# Editing a nanobody against serine O-acetyltransferase

Target, serine O-acetyltransferase from Aeromicrobium: MPSDSRATFSTLVSSDLARYVGREAPWWTALPRGLSRPGLWATLVVRAQQRLHARGHRRAAALLRGVGVVTVGIDVDAGAQIGPGVWFEHPVGVVIGNGVVVGSGATLAQGVTLGVRQSLATSAADFPVLGDDVFVGARASVLGAVTVGDGAVVAAHSLVLDDVTPGATVVGVPARPVG

Starting nanobody, numbered sequentially along the chain: EVQLVESGGGVVQPGGSLRLSCAASGFSIDYFPLHWVRQAPGKGPEWVSSIFRSGRSALYADSVKGRFTISRDNSKNTLYLQMNSLRPEDTALYYCARTGNPPRGPDDYLSGIDYSSQGTLVTVSS

Predicted complex (target, then binder):
């Protein structure tokens, strides 16, 4: 069925909203509900900046990125591809780079970095690809050309520099599988 | 309203096969990980299998690996569990579930369930 590239703004917002309210709700209720829920506000900003970026409104997308930084401390590049149903537990300190791909249903805790190992990445291949239903714990970093498999768990404060198999839990600096 | 309705349970001899179905309504399964859980008489719930949103990968409890296959048909909004080479210890109430929170590993899938079906009894006896 449809890939994430064919999802509409309203569909993405509905999917995100469902994570926060625990049920399906009309997408337009996300704005009033986001006023008191920083994570939901962060998802609205991310979806809005992505929509503007996709439509060629680069200056407006850059302004929304700034709104995210100033209001809730989230810094997500408009080029990042984030699947439906994302949940920012606490958006403060989350940084997501331009070439990052995240599947559906990700949970990203405070202070998470998804980015490159080098300061100047030259292509999307230099960025992490995270699967569906991944959990990235507080202040964890996933850096470089790695794949984090579906259902994987990255424990708090971990540094992921190597691929993570589906369903695995990884811990540490550098992160290693547990169990 | 969100509903999960399972079917396909019954009595089967050891070594036999069954296929369970779980039809979802009130939500699209496209956006949720889905699970099969079983509860044997007198025991607590045991996670059996999970399938992630894309359907590209699935996880299985060690006790069922190689014998059970989870699948999803998003066009029919339905989850399946194909159970082969059934053993008496597979006797349990089987139910399907979705999680609202992501699992932290195979054993955590039970703690994240927000909706589940009522269950269908599978009895494996000679």
């Amino acid at each position: 069925m449809p890939s994430d590239s064919r999802a509409t703004f309203s569909t993405l917002v509905s999917s995100d909203l469902a994570r926060y309210v625990g049920r399906e709700a009309p997408w337009w209720t996300a704005l009033p509900r986001g006023l008191s829920r920083p994570g939901l506000w962060a998802t609205l900003v991310v979806r809005a900046q992505q929509r503007l970026h996709a439509r060629g409104h680069r200056r407006a997308a850059a302004l929304l990125r700034g709104v995210g930084v100033v209001t809730v401390g989230i810094d997500v590049d408009a080029g990042a591809q984030i699947g439906p149903g994302v949940w920012f537990e606490h958006p403060v300190g989350v940084v997501i780079g331009n070439g990052v791909v995240v599947g559906s249903g990700a949970t990203l805790a405070q202070g998470v970095t998804l980015g490159v190992r080098q300061s100047l990445a030259t292509s999307a291949a230099d960025f992490p690809v995270l699967g569906d239903d991944v959990f990235v714990g507080a202040r964890a970093s996933v850096l470089g050309a790695v794949t984090v498999g579906d259902g994987a768990v990255v424990a708090a404060h971990s540094l992921v520099l190597d691929d993570v198999t589906p369903g695995a839990t990884v811990v540490g600096v550098p992160a290693r599988p547990v169990g | 309203e969100v509903q999960l309705v399972e079917s396909g349970g019954g009595v089967v001899q050891p070594g036999g096969s069954l296929r369970l179905s779980c039809a979802a309504s009130g939500f699209s399964i496209d956006y949720f990980p889905l699970h099969w859980v079983r509860q044997a008489p007198g025991k607590g719930p045991e996670w059996v299998s999970s399938i992630f949103r894309s359907g590209r990968s699935a996880l299985y409890a060690d006790s069922v690996k190689g014998r059970f296959t989870i699948s999803r048909d998003n066009s029919k909004n339905t989850l399946y569990l194909q159970m082969n080479s059934l053993r008496p210890e597979d006797t349990a109430l089987y139910y399907c579930a979705r999680t609202g929170n992501p699992p932290r590993g195979p054993d955590d899938y039970l703690s994240g369930i927000d909706y589940s079906s009522q269950g269908t009894l599978v009895t494996v006896s000679s």

All structures and outcomes described here were predicted by computation, and none was measured in an experiment.

1. The first mutant had histidine in place of Arg53, tyrosine in place of Pro102 and tryptophan in place of Arg104. Arg53 had formed a salt bridge with target Asp133, while the other two had touched target Thr107 and Phe135, respectively. It ranked worse than the starting design, which remained the current lead. No reliable binding pose emerged to explain why.

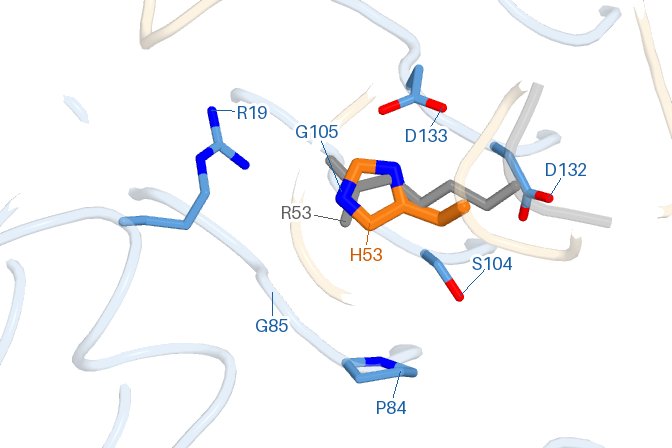
Histidine in place of Arg53 near target Arg19 and Asp133, with the old side chain gray, the new one orange and target residues blue. Throughout, dashed lines are the polar contacts of just the one model drawn; a bond that most other predictions lack is treated as absent in the text.

2. Leucine went in place of Gly100, whose backbone had hydrogen-bonded to target Arg19, and isoleucine in place of Gly112, which had no lasting target contact. The pair was predicted to boost binding and was carried forward. Leu100 rested against target Arg19 and Gly22, and binder Arg56 gained a salt bridge to target Asp132. Added packing may have helped, though Ile112, still without a partner, could have acted indirectly.

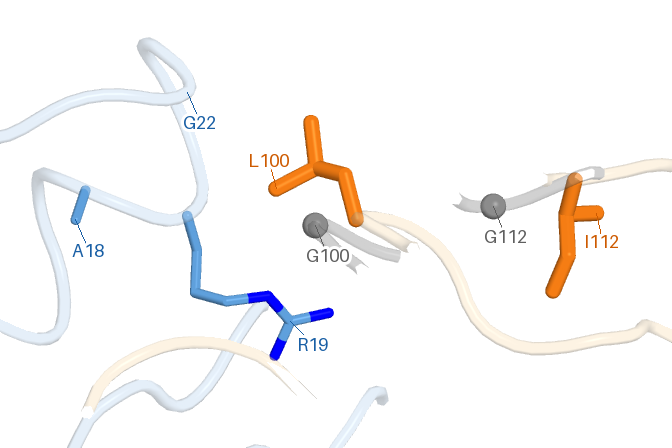
Leucine in place of Gly100 and isoleucine in place of Gly112, with target Ala18, Arg19 and Gly22.

3. Serine in place of Pro33 and leucine in place of Arg53 altered two neighbors of target Asp133. The mutant ranked worse than the current lead. Ser33 hydrogen-bonded to that aspartate, but Leu53 touched only target Ser104, and binder Arg56 lost its salt bridges. The new bond probably could not make up for the missing charge pairs.

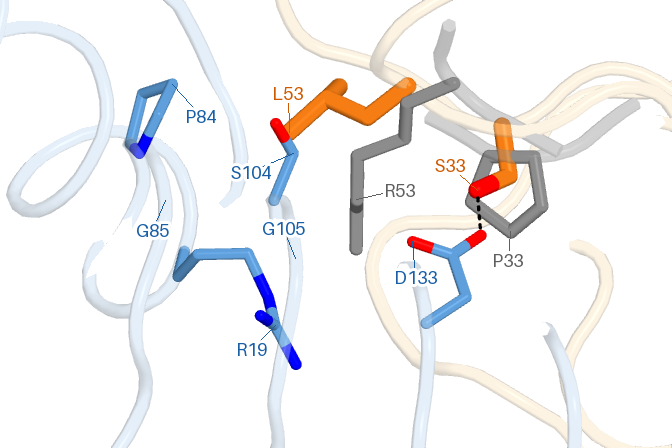
Leucine in place of Arg53 and serine in place of Pro33, near target Ser104 and Asp133.

4. Next came lysine in place of Arg56, which had paired with target Asp132 and Asp150, and arginine in place of Asn101, which had touched target Trp87. These edits were predicted to diminish binding. Arg101 still met the tryptophan, but Lys56 held neither aspartate, suggesting that positive charge alone did not preserve those bridges.

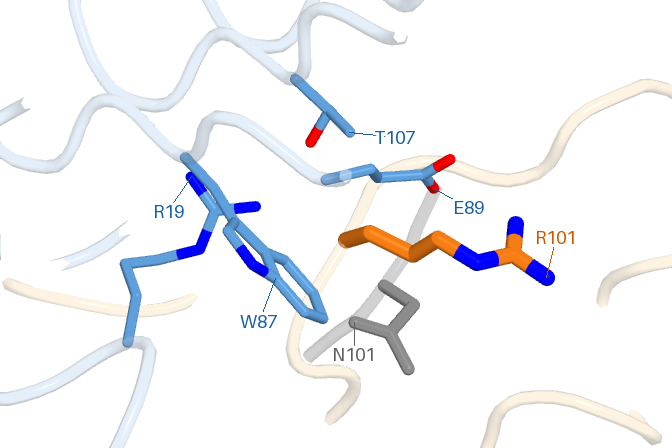
Arginine in place of Asn101, near target Arg19, Trp87 and Glu89.

5. This mutant carried asparagine in place of Leu59, which had lain against target Pro166 and Gly167, and methionine in place of Gly105, whose backbone had bonded to target Thr169. It ranked worse. Its placement on the target was uncertain, so lost nonpolar contact or reduced loop flexibility remained only guesses.

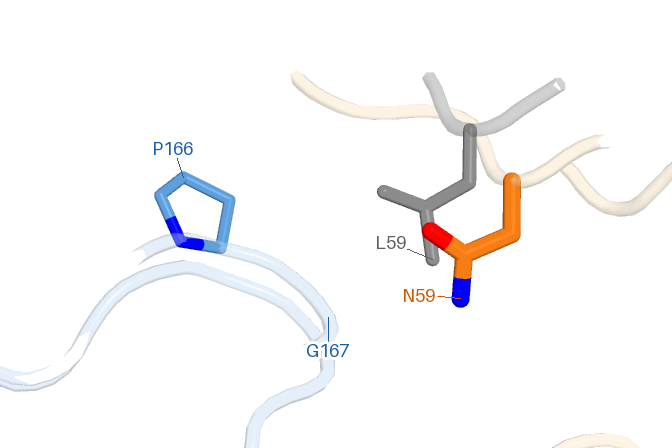
Asparagine in place of Leu59, beside target Pro166 and Gly167.

6. Serine was put in place of Phe32, which had grazed target Gly22, and aspartate in place of Arg104, which had paired with target Glu89 and leaned on target Phe135. Predicted binding diminished. Neither new residue kept hold of the target, and reversing the charge near Glu89 was a plausible cause.

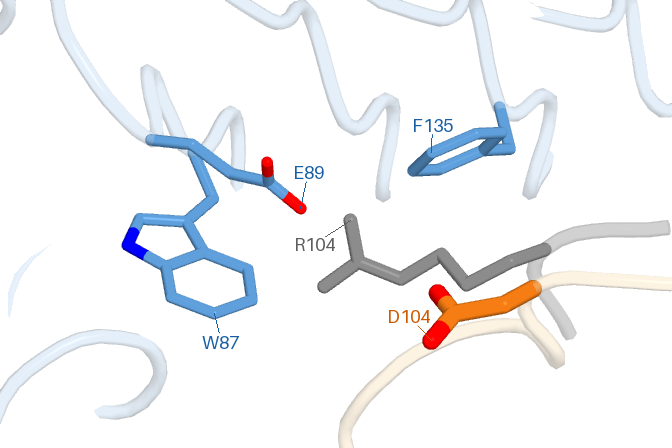
Aspartate in place of Arg104, near target Trp87, Glu89 and Phe135.

7. Aspartate in place of Tyr31 came with isoleucine in place of Pro33. The tyrosine had touched target Ser15, Ala18 and Glu24, and the proline target Asp133. Ranking better, this mutant became the current lead. Asp31 hydrogen-bonded to target Ser15, while Ile33 and binder Pro102 lay against target Asp133. Together these contacts may have outweighed repulsion between Asp31 and target Glu24.

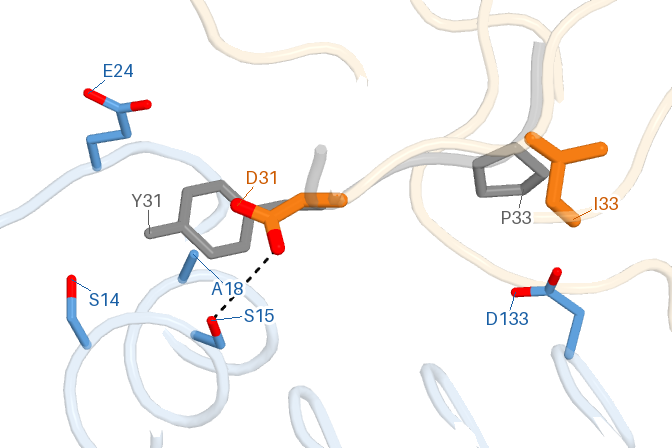
Aspartate in place of Tyr31 and isoleucine in place of Pro33, with target Ser15, Glu24 and Asp133.

8. Tyrosine went in place of Arg56, the salt-bridge partner of target Asp132 and Asp150, and valine in place of Leu100, which had rested on target Arg19. The mutant ranked far worse. Tyr56 only brushed target Asp150, and the shorter Val100 scarcely reached target Arg19. Either loss, or both, could have been responsible.

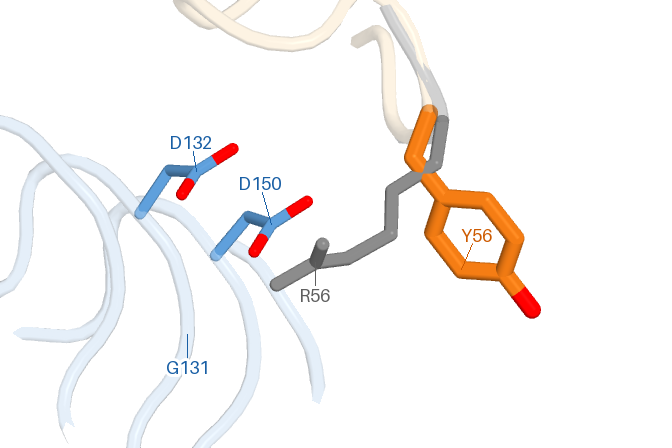
Tyrosine in place of Arg56, near target Asp132 and Asp150.

9. Arginine in place of Asn101 returned, now with glycine in place of Arg104. Asn101 had bonded to target Arg19 and touched target Trp87, while Arg104 had engaged target Glu89 and Phe135. The edits were predicted to diminish binding sharply. No dependable pose was found, but removing the side chain that paired with Glu89 may have contributed.

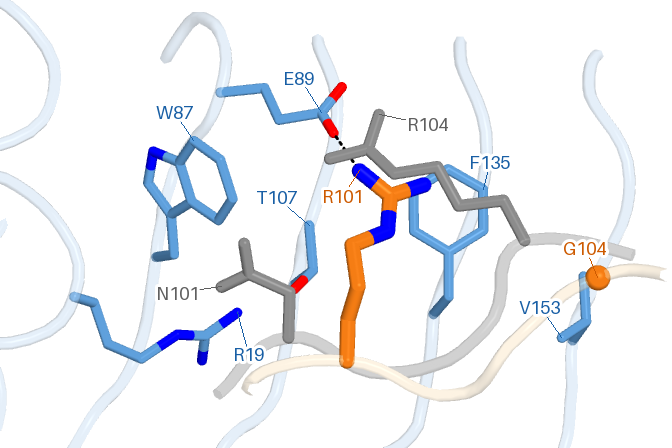
Arginine in place of Asn101 and glycine in place of Arg104, with target Trp87, Glu89 and Phe135.

10. This mutant had valine in place of Ile33, which had touched target Asp133, and arginine in place of Ser54, which had hydrogen-bonded to target Asp132. It ranked better and took over as the current lead. Val33 preserved the old contact, while Arg54 lay along target Asp132 and formed a salt bridge with it. An extra positive charge likely suited this acidic loop, although the edit was not tested alone.

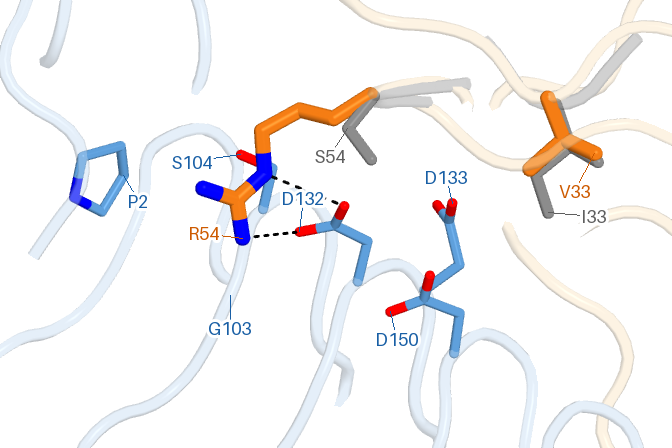
Arginine in place of Ser54 and valine in place of Ile33, near target Asp132 and Asp133.

11. Tyrosine was tried in place of Phe27, which had skimmed target Glu24, with glutamate in place of Asp31, which had bonded to target Ser15. The result ranked far worse. Both contacts survived, and Glu31 sat near the like-charged target Glu24. Aspartate had once done so too, so the contacts did not readily explain such a large drop.

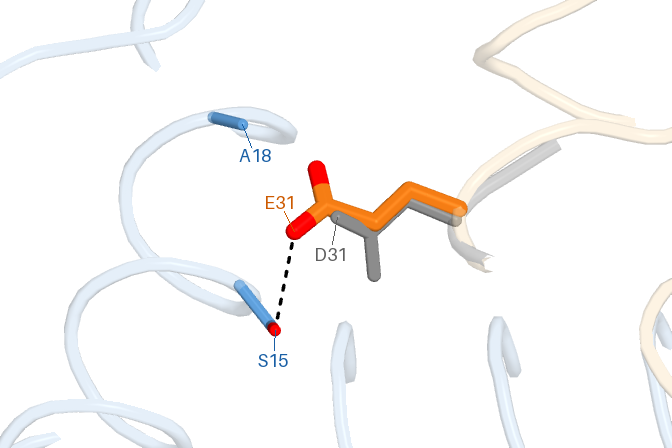
Glutamate in place of Asp31, beside target Ser15 and Ala18.

12. Tyrosines went in place of Leu59, which had touched target Gly167, and Leu100, which had touched target Arg19 and Gly22. Predicted binding diminished greatly. The rings may have been too bulky, but there was no trustworthy model of the complex to confirm it.

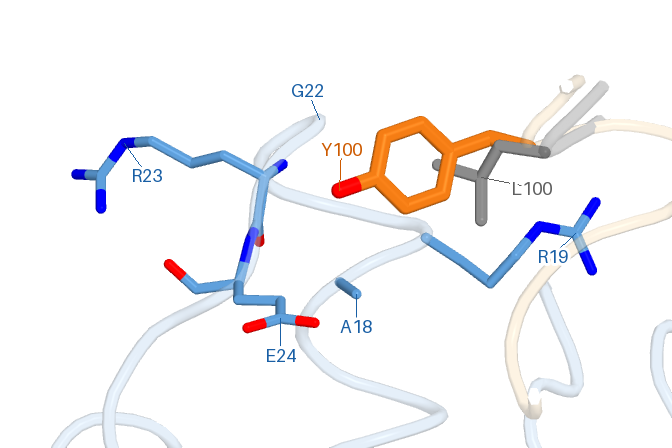
Tyrosine in place of Leu100, near target Arg19 and Gly22.

13. Histidine in place of Asp31, isoleucine in place of Val33 and tyrosine in place of Arg56 came together. On the target, the old residues had respectively bonded to Ser15, touched Asp133, and paired with Asp132 and Asp150. The combination was predicted to boost binding and became the current lead. His31 met target Ser15 and Glu24, Ile33 stayed on target Asp133, and Tyr56 reached target Met1. Removing an acid near Glu24 may have helped. Unlike mutant 8, this one kept Leu100 and had Arg54 to pair with target Asp132, perhaps making Arg56 dispensable.

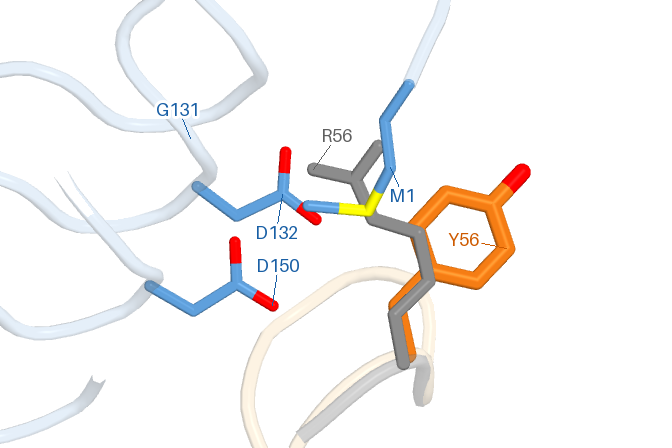
Tyrosine in place of Arg56, with target Met1, Asp132 and Asp150.

14. Serines went in place of Arg53 and Arg54, and aspartate in place of Tyr56. The arginines had formed salt bridges with target Asp133, Asp132 and Asp4, and the tyrosine had touched target Met1. This mutant ranked far worse. It could not be placed reliably, plausibly because a positive binder loop had turned negative opposite an acidic surface.

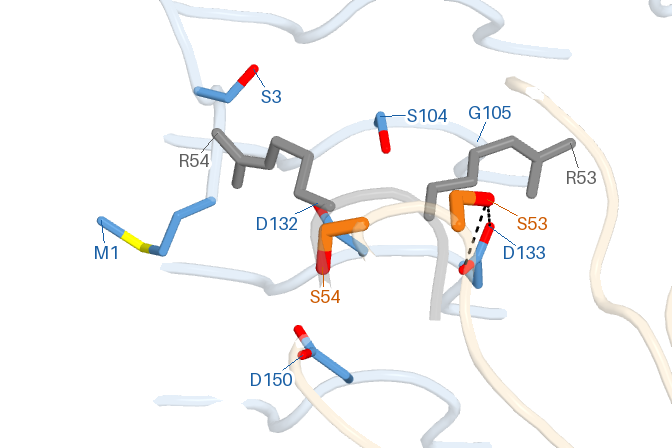
Serines in place of Arg53 and Arg54, near target Asp132, Asp133 and Asp150.

15. Tyrosine in place of His31 was combined with glycine in place of Arg54. His31 had touched target Ser15 and Glu24, while Arg54 had paired with target Asp4 and Asp132 and bonded to the backbone of target Pro2. The edits were predicted to diminish binding severely. Tyr31 retained the histidine's partners, but Gly54 made only glancing contact, pointing to the missing arginine as the likelier cause.

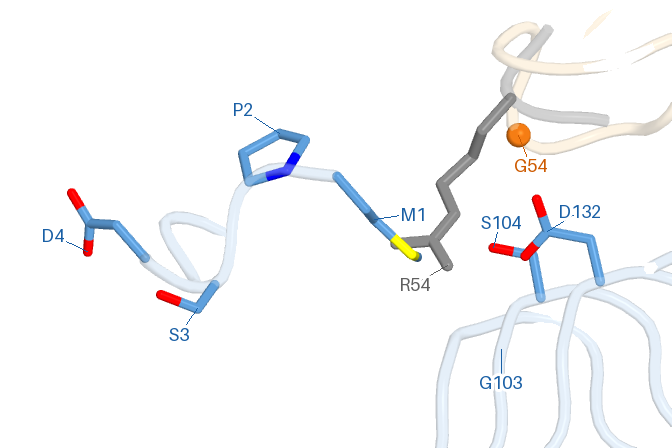
Glycine in place of Arg54, near target Pro2, Asp4 and Asp132.

16. Tyrosine again went in place of His31, the neighbor of target Ser15 and Glu24, now with serine in place of Arg54, the partner of target Asp4 and Asp132. The mutant ranked worse, though by less than mutant 15, from which it differed only at position 54. Ser54 hydrogen-bonded to target Asp132, probably recovering part of what glycine had lost.

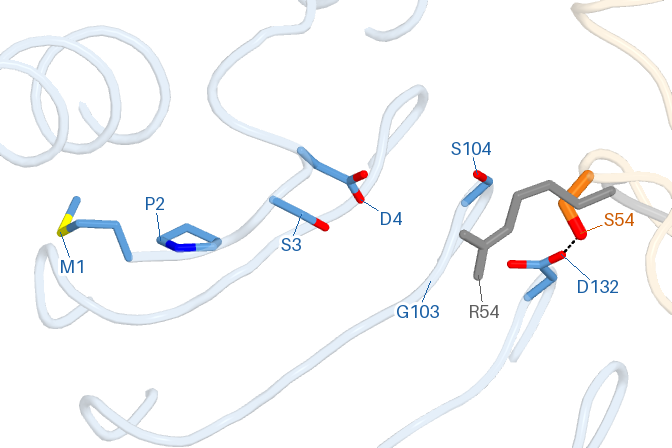
Serine in place of Arg54, near target Pro2, Asp4 and Asp132.

The best design overall was mutant 13, which ranked far better than the start: EVQLVESGGGVVQPGGSLRLSCAASGFSIDHFILHWVRQAPGKGPEWVSSIFRRGYSALYADSVKGRFTISRDNSKNTLYLQMNSLRPEDTALYYCARTLNPPRGPDDYLSIIDYSSQGTLVTVSS

It differed from the start by His31, Ile33, Arg54, Tyr56, Leu100 and Ile112, and its interface was modelled with confidence.

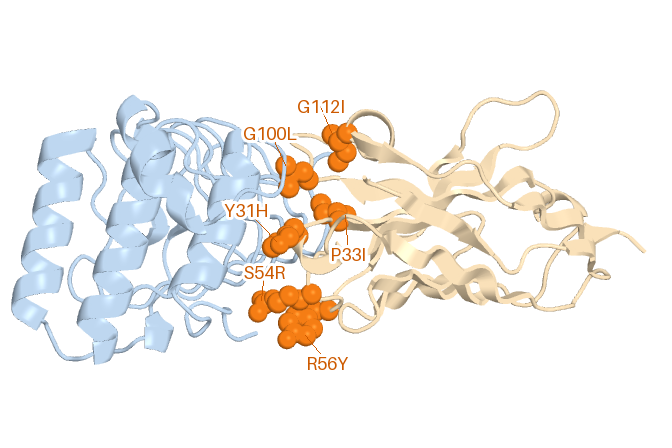
The final complex, with the target pale blue, the binder pale orange and side chains that differ from the start as orange spheres.

The predictions favored a binder that met the target's acidic loops with long, positive side chains: Arg53 for target Asp133, Arg54 for target Asp4 and Asp132, and Arg104 for target Glu89. Around these they favored nonpolar packing, with Ile33 and Phe52 against target Asp133, Leu59 against target Gly167, and Leu100 against target Arg19 and Gly22. Histidine suited binder position 31, beside target Ser15 and Glu24, and asparagine suited position 101, beside target Arg19 and Trp87. Position 56 appeared to depend on context, accepting tyrosine when Arg54 and Leu100 were present.

The predictions disfavored mutants that gave up Arg53, Arg54 or Arg104, replaced Leu59 or Leu100, or put glutamate at binder position 31. Because these edits always came with others, the preferences apply most safely to the combinations tried.